# Nanobody against the carrier domain of nonribosomal peptide synthetase 2

Target, the carrier domain of nonribosomal peptide synthetase 2 from Cochliobolus heterostrophus: EQWSKQEEKLRDVMLEALGADHESMSKNTSFYELGMDSISVIGVTQSLKQSGFTKVTTSMILQCPTIRRLAKSLAANS

Starting nanobody (VHH): QVQLQESGGGLVQAGGSLRLSCAVSGSGSNIVFLDWYRQAPGKQRELVASLAIDGRTKYADSVKGRFTITRDNAKNTVYLQMNSLKPEDTAVYYCHALVIDSYDRSLVYHYWGQGTQVTVSS

Modelled complex:
């Protein structure tokens, strides 16, 4: 399955922030499945903003908790 | 909008068990996480157990295998079953909810209960 550059960047930031490896994530893997909690979602949001996703919000991540859904949401809001 | 009320704390001897309850009232349909935190004297508040909207649970390493978080949707109550208690578990335990606002979905709120004391004697 092909990954866009945006999706790859999102994946890499998410994996680092959540302490997960590449084998644990597809585009449809839920961030909740990877151990995202009420503390780590704050850190994930900050990491994504620092990586250039300046419009991302905690609510967006909570409601769009996969790479596919988050990338779609960010594209719709840009 | 969400109100949290803990109960079930108390004094227990090491090796004992307690079950904490947290009654959830108000608008509960947008709760993303229901959690238990604890704070021992002189320490920062720490996450103990978390229940996500999809049903997945997460535990602090110090309590894995001893504590279990569950939810009874019919009673709108979350529980923390604490087994094999140790003096190090002595703390005030807080129920916590992370909630997306019903009207402005860009807003996220944290709600806290008032806490219940757990004291484990040696």
């Amino acid at each position: 399955e092909q990954w866009s550059k945006q999706e790859e960047k999102l994946r890499d930031v998410m994996l680092e922030a959540l302490g997960a490896d590449h084998e644990s994530m597809s585009k449809n893997t839920s961030f909740y499945e990877l151990g995202m909690d009420s503390i780590s979602v704050i850190g994930v949001t900050q990491s994504l903003k620092q990586s250039g996703f300046t419009k991302v919000t905690t609510s967006m991540i909570l409601q769009c908790p996969t790479i596919r859904r988050l990338a779609k949401s960010l594209a719709a809001n840009s | 909008q969400v109100q949290l009320q803990e109960s079930g704390g108390g004094l227990v001897q090491a090796g004992g068990s307690l079950r904490l309850s947290c009654a959830v009232s108000g608008s509960g349909s947008n709760i993303v996480f229901l959690d238990w935190y604890r704070q021992a004297p002189g320490k920062q508040r720490e996450l103990v157990a978390s229940l996500a909207i999809d049903g997945r649970t997460k535990y602090a390493d110090s309590v894995k295998g001893r504590f279990t978080i569950t939810r009874d949707n019919a009673k709108n109550t979350v529980y923390l079953q604490m087994n094999s208690l140790k003096p190090e578990d002595t703390a005030v335990y807080y129920c916590h909810a992370l909630v997306i606002d019903s009207y402005d979905r860009s807003l996220v709120y944290h709600y806290w209960g008032q806490g219940t004391q757990v004291t484990v004697s040696s």

The site on the target combines helical residues (Tyr32, Glu33, Ile39, Thr58, Ser59, Leu62, Gln63) with loop residues (Ser30 and Gly35 through Ser38). The nanobody's CDR1 lies across the middle, CDR2 faces the stretch from Tyr32 to Asp37, and CDR3 covers Ser59, Leu62 and Gln63. Two of its framework residues, Tyr37 and Leu47, reach the target's Asp37 to Ile39. Numbering is sequential along each chain and follows no antibody scheme.

All structures and outcomes here are computed predictions, with no experiment behind them. Each design is built on and compared with the current lead, which at first is the starting nanobody.

## The CDR3 and CDR2 flanks

S102T + L107T is far inferior by the score. Neither CDR3 residue has a lasting contact with the target beforehand, and afterwards only Thr107 grazes the target's Ser59. The losses fall on their neighbours: the binder's Arg105 gives up a hydrogen bond to Gln63, and its Val108 leaves Leu62. Two added beta-branched side chains may alter the shape of the loop.

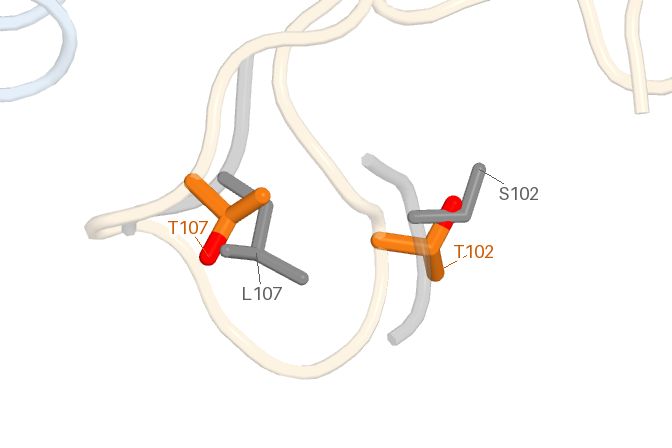
S102T + L107T, with no target residue near enough to draw; close-ups show old side chains in gray, new ones in orange and target residues in blue. Each close-up shows one of several predicted models, with close polar atoms joined by dashes; the description keeps to bonds found in a majority of the models.

L107T alone is expected to hurt, though less than the pair. Thr107 again brushes the target's Ser59, and the binder's Val108 again loses Leu62, so Leu107 probably helps position its neighbour. The Arg105 bond survives, suggesting that S102T adds damage of its own in the double mutant.

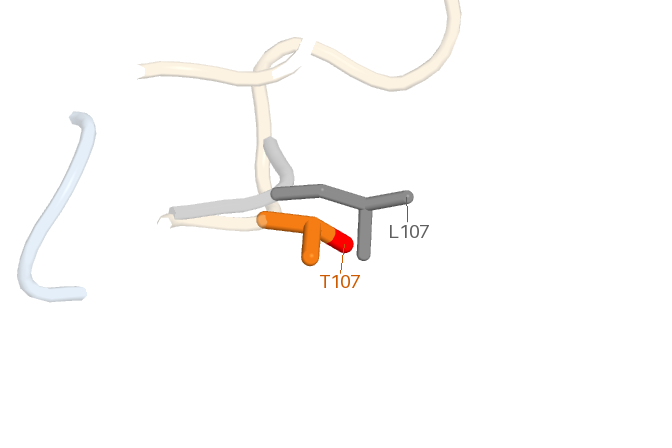
L107T, with no target residue close enough to be shown.

R56G, in CDR2, is also inferior by the score. The binder's Arg56 rests against the target's Glu33 and forms a salt bridge with it. Glycine has no side chain to do either and drops out of the interface. This design cannot tell whether the charge or the filled space matters more.

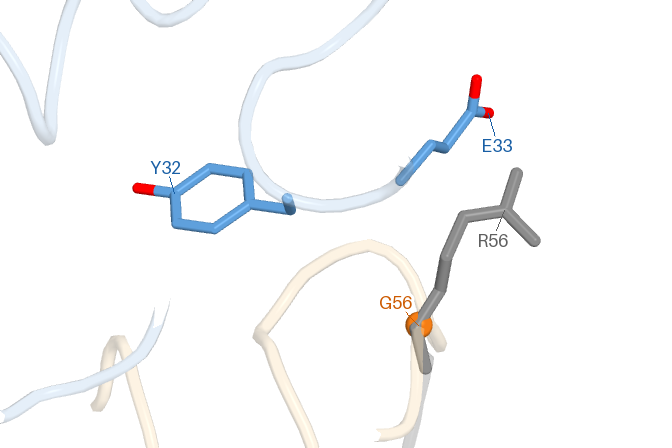
R56G beside the target's Tyr32 and Glu33.

D54Y + H96L is expected to hurt. Tyr54 touches the target's Tyr32 as Asp54 does, and Leu96 skims Ser38 as lightly as His96. Elsewhere the binder's Leu98 gains Leu62, and its His110 reaches Ile42 and bonds to the Ser38 backbone. In CDR2, however, Ile53 loses Tyr32 and Lys58 no longer lies snugly against Asp37. Those losses may outweigh the gains, but neither mutation can be singled out.

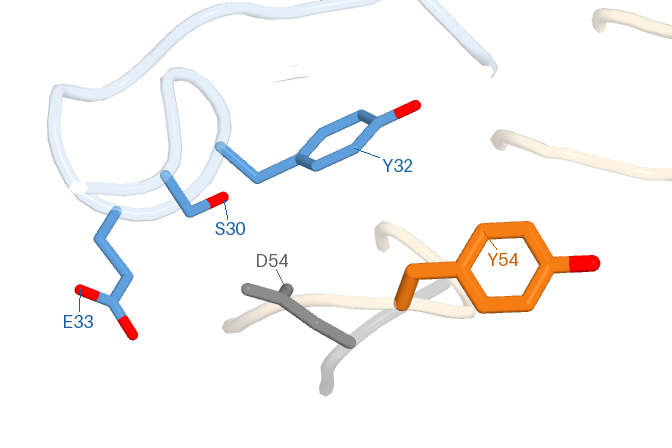
D54Y with the target's Ser30, Tyr32 and Glu33.

## CDR1 and CDR3 around the target's Ser38 and Leu62

N30D is superior by the score and becomes the current lead. This CDR1 position makes no lasting contact as either asparagine or aspartate, and the only gain is a closer fit of the binder's Arg105 against the target's Gln63. The contacts do little to explain the result, which may reflect loop shape or overall charge.

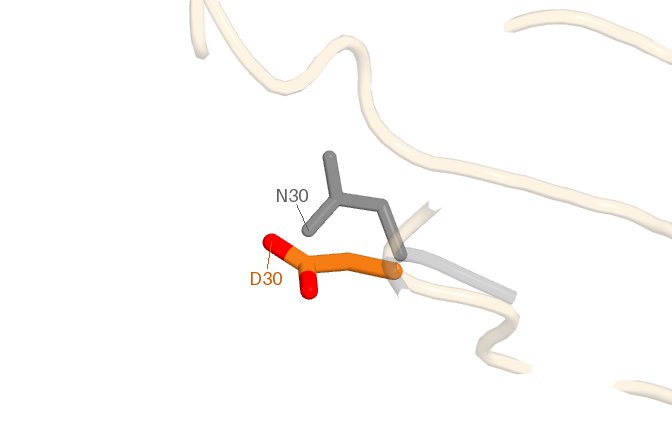
N30D, with no target residue within drawing range.

I100T is expected to hurt badly. The binder's Ile100 sits against the target's Leu62 and Gln63, and with threonine there the complex can no longer be modelled reliably. Threonine keeps the branched shape but is smaller and carries a hydroxyl, so the likely problem is the loss of nonpolar cover for Leu62.

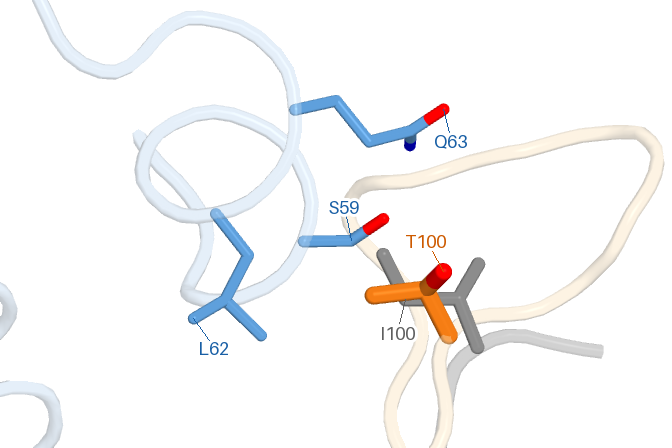
I100T laid onto the earlier design's pose, with the target's Ser59, Leu62 and Gln63.

D35E + Y109L is expected to help, and both mutations join N30D in the current lead. The binder's Asp35 hydrogen-bonds to the target's Ser38. Glu35, one methylene longer, keeps that bond and adds one to the Ser38 backbone. Position 109 stays off the target before and after, while the binder's Arg56 now also touches Tyr32. The longer reach of glutamate is a plausible cause, but a contribution from Y109L cannot be excluded.

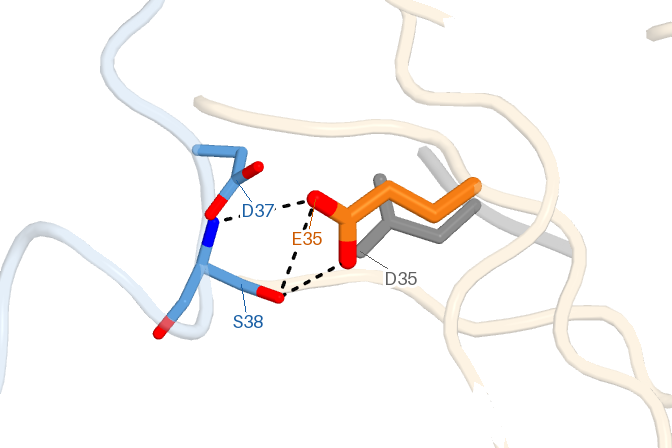
D35E next to the target's Asp37 and Ser38.

F33H + R56K is far inferior by the score. The binder's Phe33 spans the target's Tyr32, Met36, Asp37, Ser38 and Leu62, and its Arg56 leans on Tyr32 and Glu33. With both replaced, no dependable binding arrangement emerges. A smaller, polar ring at so central a position is a reasonable suspect, although lysine also lacks arginine's flat guanidinium group and the two effects are not separated.

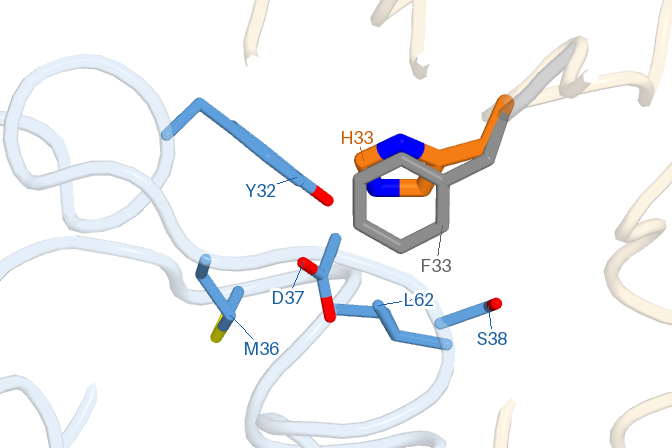
F33H laid onto the earlier design's pose, among the target's Tyr32, Met36, Asp37, Ser38 and Leu62.

V32W comes out about level by the score and is not kept. In the current lead, the binder's Val32 touches the target's Tyr32, whereas tryptophan lies against Leu62 and Gln63. The binder's Glu35 and Ile100 gain contact with Ser38 and Ser59 respectively, but Arg105 loses its backbone bond to Gln63 and Val108 loses Leu62. The large ring seems to take over surface that CDR3 already covers.

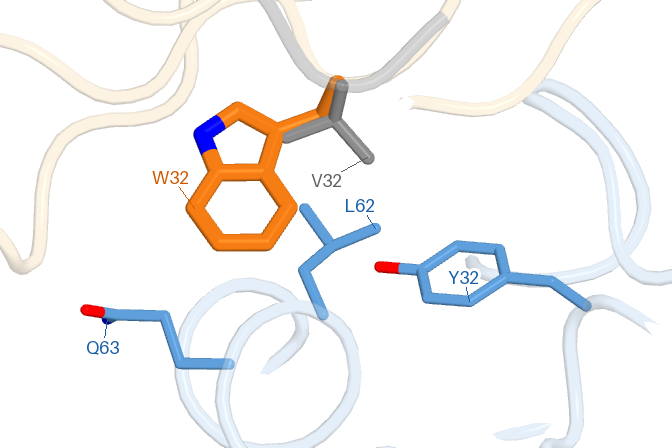
V32W with the target's Tyr32, Leu62 and Gln63.

R105Y is expected to hurt. The binder's Arg105 bonds through its backbone to the target's Ser59 and Gln63, and through its side chain to Gln63. Tyrosine retains only the backbone bond to Ser59. A rigid ring apparently suits this polar edge less well than a long, flexible hydrogen-bond donor.

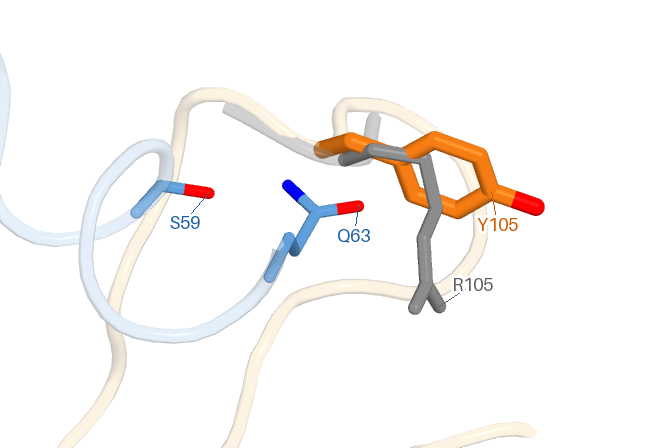
R105Y facing the target's Ser59 and Gln63.

F33M + R105N is inferior by the score. Met33 still touches the target's Tyr32, Asp37 and Ser38 but misses Met36 and Leu62. Asn105 keeps both backbone bonds and lacks the side-chain bond to Gln63. The binder's Val32 and Ile53 also come away from Tyr32. New contacts from its Asp54 to Ser30, Leu98 to Leu62 and Ile100 to Ser59 do not appear to compensate. Each mutation removes something, so either could be responsible.

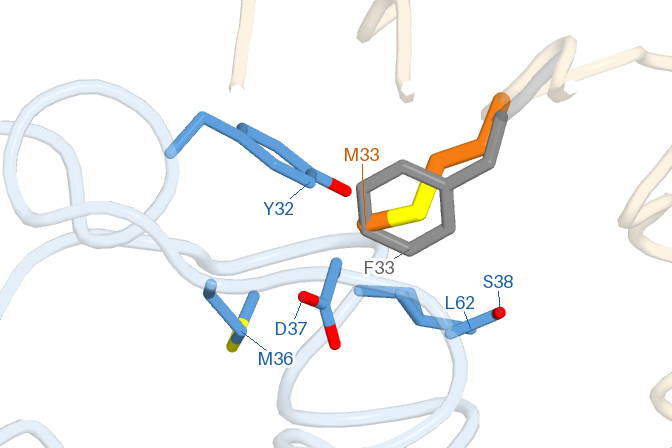
F33M among the target's Tyr32, Met36, Asp37, Ser38 and Leu62.

## CDR2 and CDR1 along the target's Tyr32 to Asp37

K58H is expected to make little difference, and the current lead keeps lysine. The binder's Lys58 lies along the target's Gly35 and Asp37, with a hydrogen bond to the Gly35 backbone and a salt bridge to Asp37. Histidine replaces all this with a hydrogen bond to Asp37. A polar partner for that carboxylate may be enough, even without a full positive charge.

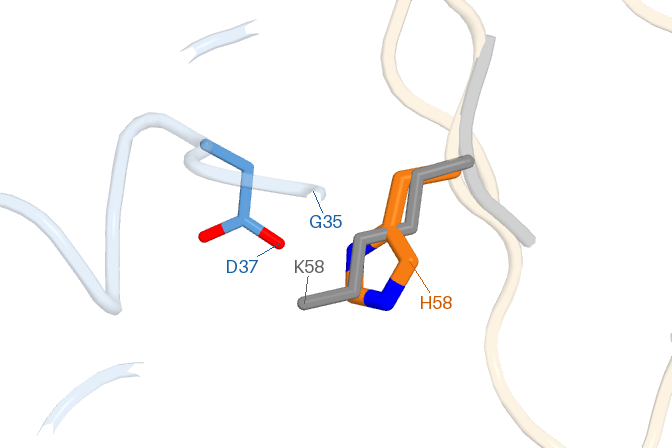
K58H beside the target's Gly35 and Asp37.

By the score, V32T is inferior to the current lead. Threonine is about the size of valine, but it touches the target's Leu62 instead of Tyr32. Tryptophan also leaves Tyr32 and pays no net penalty, so that loss alone is an incomplete explanation. More likely, a small polar side chain offers too little between these largely nonpolar residues.

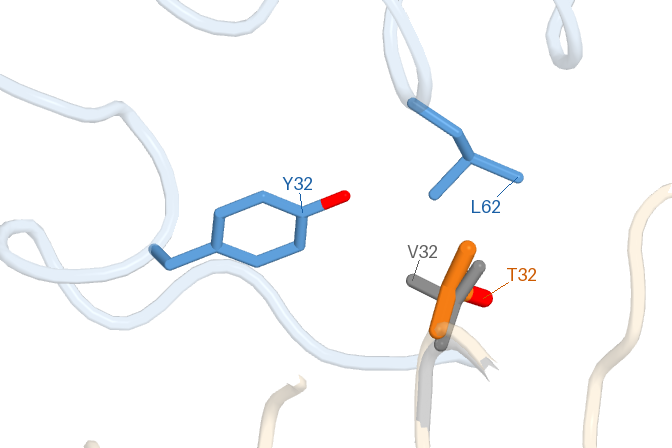
V32T with the target's Tyr32 and Leu62.

R56H is expected to help and is added to the current lead. By this stage the binder's Arg56 touches the target's Tyr32 and Glu33 without its original salt bridge, and histidine keeps both contacts. The binder's Asp54 gains a hydrogen bond to Ser30, and its Glu35 fits more closely against Ser38. A compact ring may let CDR2 settle better. Taken with R56G, this suggests that filling the space matters more than carrying a charge.

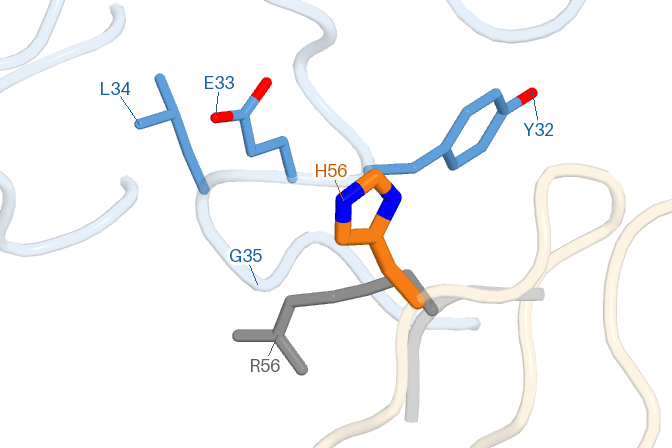
R56H alongside the target's Tyr32, Glu33, Leu34 and Gly35.

F33N is inferior by a wide margin in the score. Asparagine only grazes the target's Tyr32, Asp37, Ser38 and Leu62, and misses Met36 altogether. The interface loosens around it, as the binder's Val32, Glu35 and Leu47 lose close contact with Tyr32, Ser38 and Ile39 respectively. Its Leu98 and Ile100 gain Leu62 and Ser59, to little avail. As a single mutation, this points directly to the value of the phenyl ring.

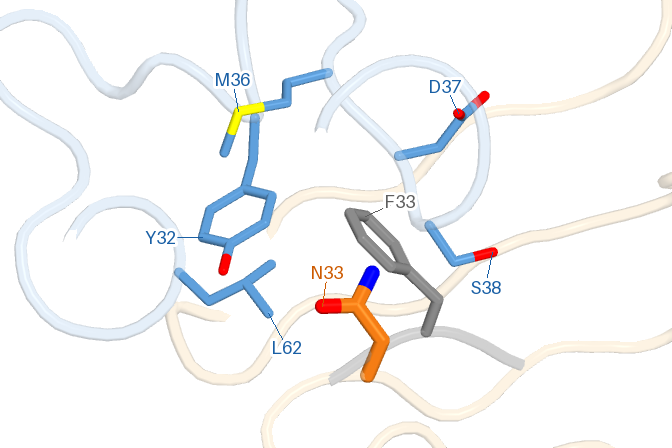
F33N amid the target's Tyr32, Met36, Asp37, Ser38 and Leu62.

F33S + D54S is expected to hurt severely, and the model gives no trustworthy placement for the nanobody. Serine cannot fill the space of the binder's Phe33, and the second mutation removes the Asp54 side chain that bonds to the target's Ser30 and touches Tyr32. Given F33N, position 33 could account for the result, though the share of D54S is unknown.

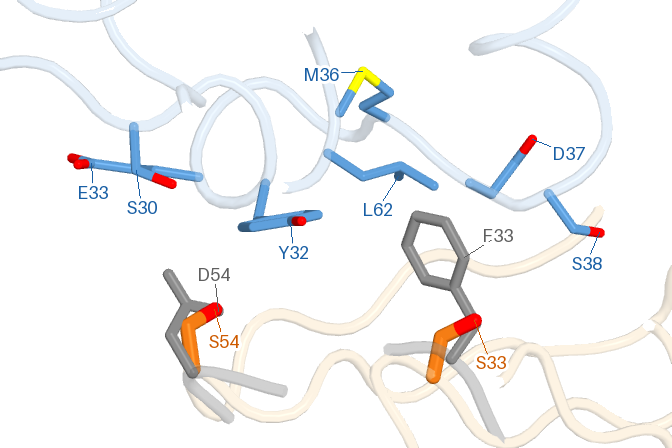
F33S + D54S laid onto the earlier design's pose, with the target's Ser30, Tyr32, Glu33, Met36, Asp37, Ser38 and Leu62.

F33R is far inferior by the score as well. The broad contact of the binder's Phe33 gives way to a complex too uncertain to interpret. Arginine is large and could in principle pair with the target's Asp37, but size and charge seem poor substitutes for a flat, nonpolar ring against Tyr32, Met36 and Leu62.

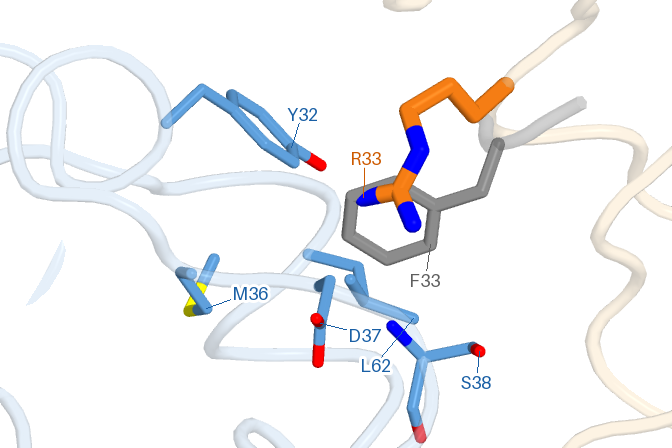
F33R laid onto the earlier design's pose, with the target's Tyr32, Met36, Asp37, Ser38 and Leu62.

## The interface as a whole

The best design overall carries N30D + D35E + R56H + Y109L. It is far superior to the starting nanobody by the score, and its interface is predicted with confidence.

Final sequence: QVQLQESGGGLVQAGGSLRLSCAVSGSGSDIVFLEWYRQAPGKQRELVASLAIDGHTKYADSVKGRFTITRDNAKNTVYLQMNSLKPEDTAVYYCHALVIDSYDRSLVLHYWGQGTQVTVSS

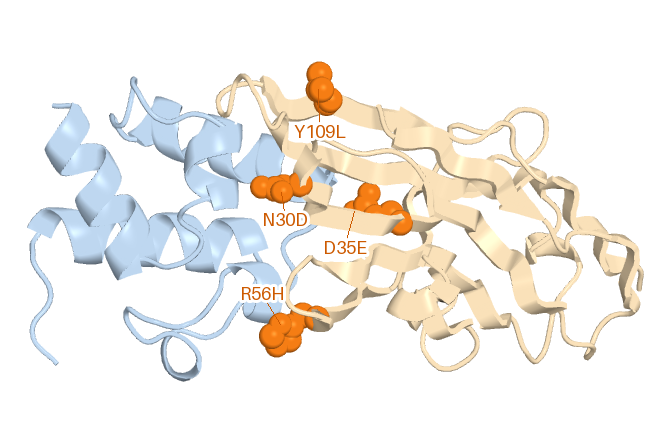
The whole final complex, with the target in pale blue, the binder in pale orange and the side chains that differ from the start as orange spheres.

The predictions favor a nonpolar centre. The binder's Phe33 bridges the target's Tyr32, Met36 and Leu62, and every design that replaces it fares worse. Ile100 appears similarly important over Leu62 and Gln63. Binder position 32 does best with a hydrophobic side chain, whether valine or tryptophan.

Around that centre, they favor polar groups of suitable reach. On the binder, these are Glu35 and Tyr37 for the target's Ser38, Asp54 for Ser30, lysine or histidine at 58 for Asp37, and Arg105 for Ser59 and Gln63. Histidine is preferred at 56, against Tyr32 and Glu33. Away from direct contact, Asp30 is favored, while Leu109 is supported only in company with Glu35.

The changes to avoid, according to the predictions, are polar or charged residues at binder position 33, threonine at 32 or 100, glycine at 56 and tyrosine at 105. Threonine at 107 is also disfavored, especially with threonine at 102, probably because CDR3 residues that make no contact themselves still position the ones that do.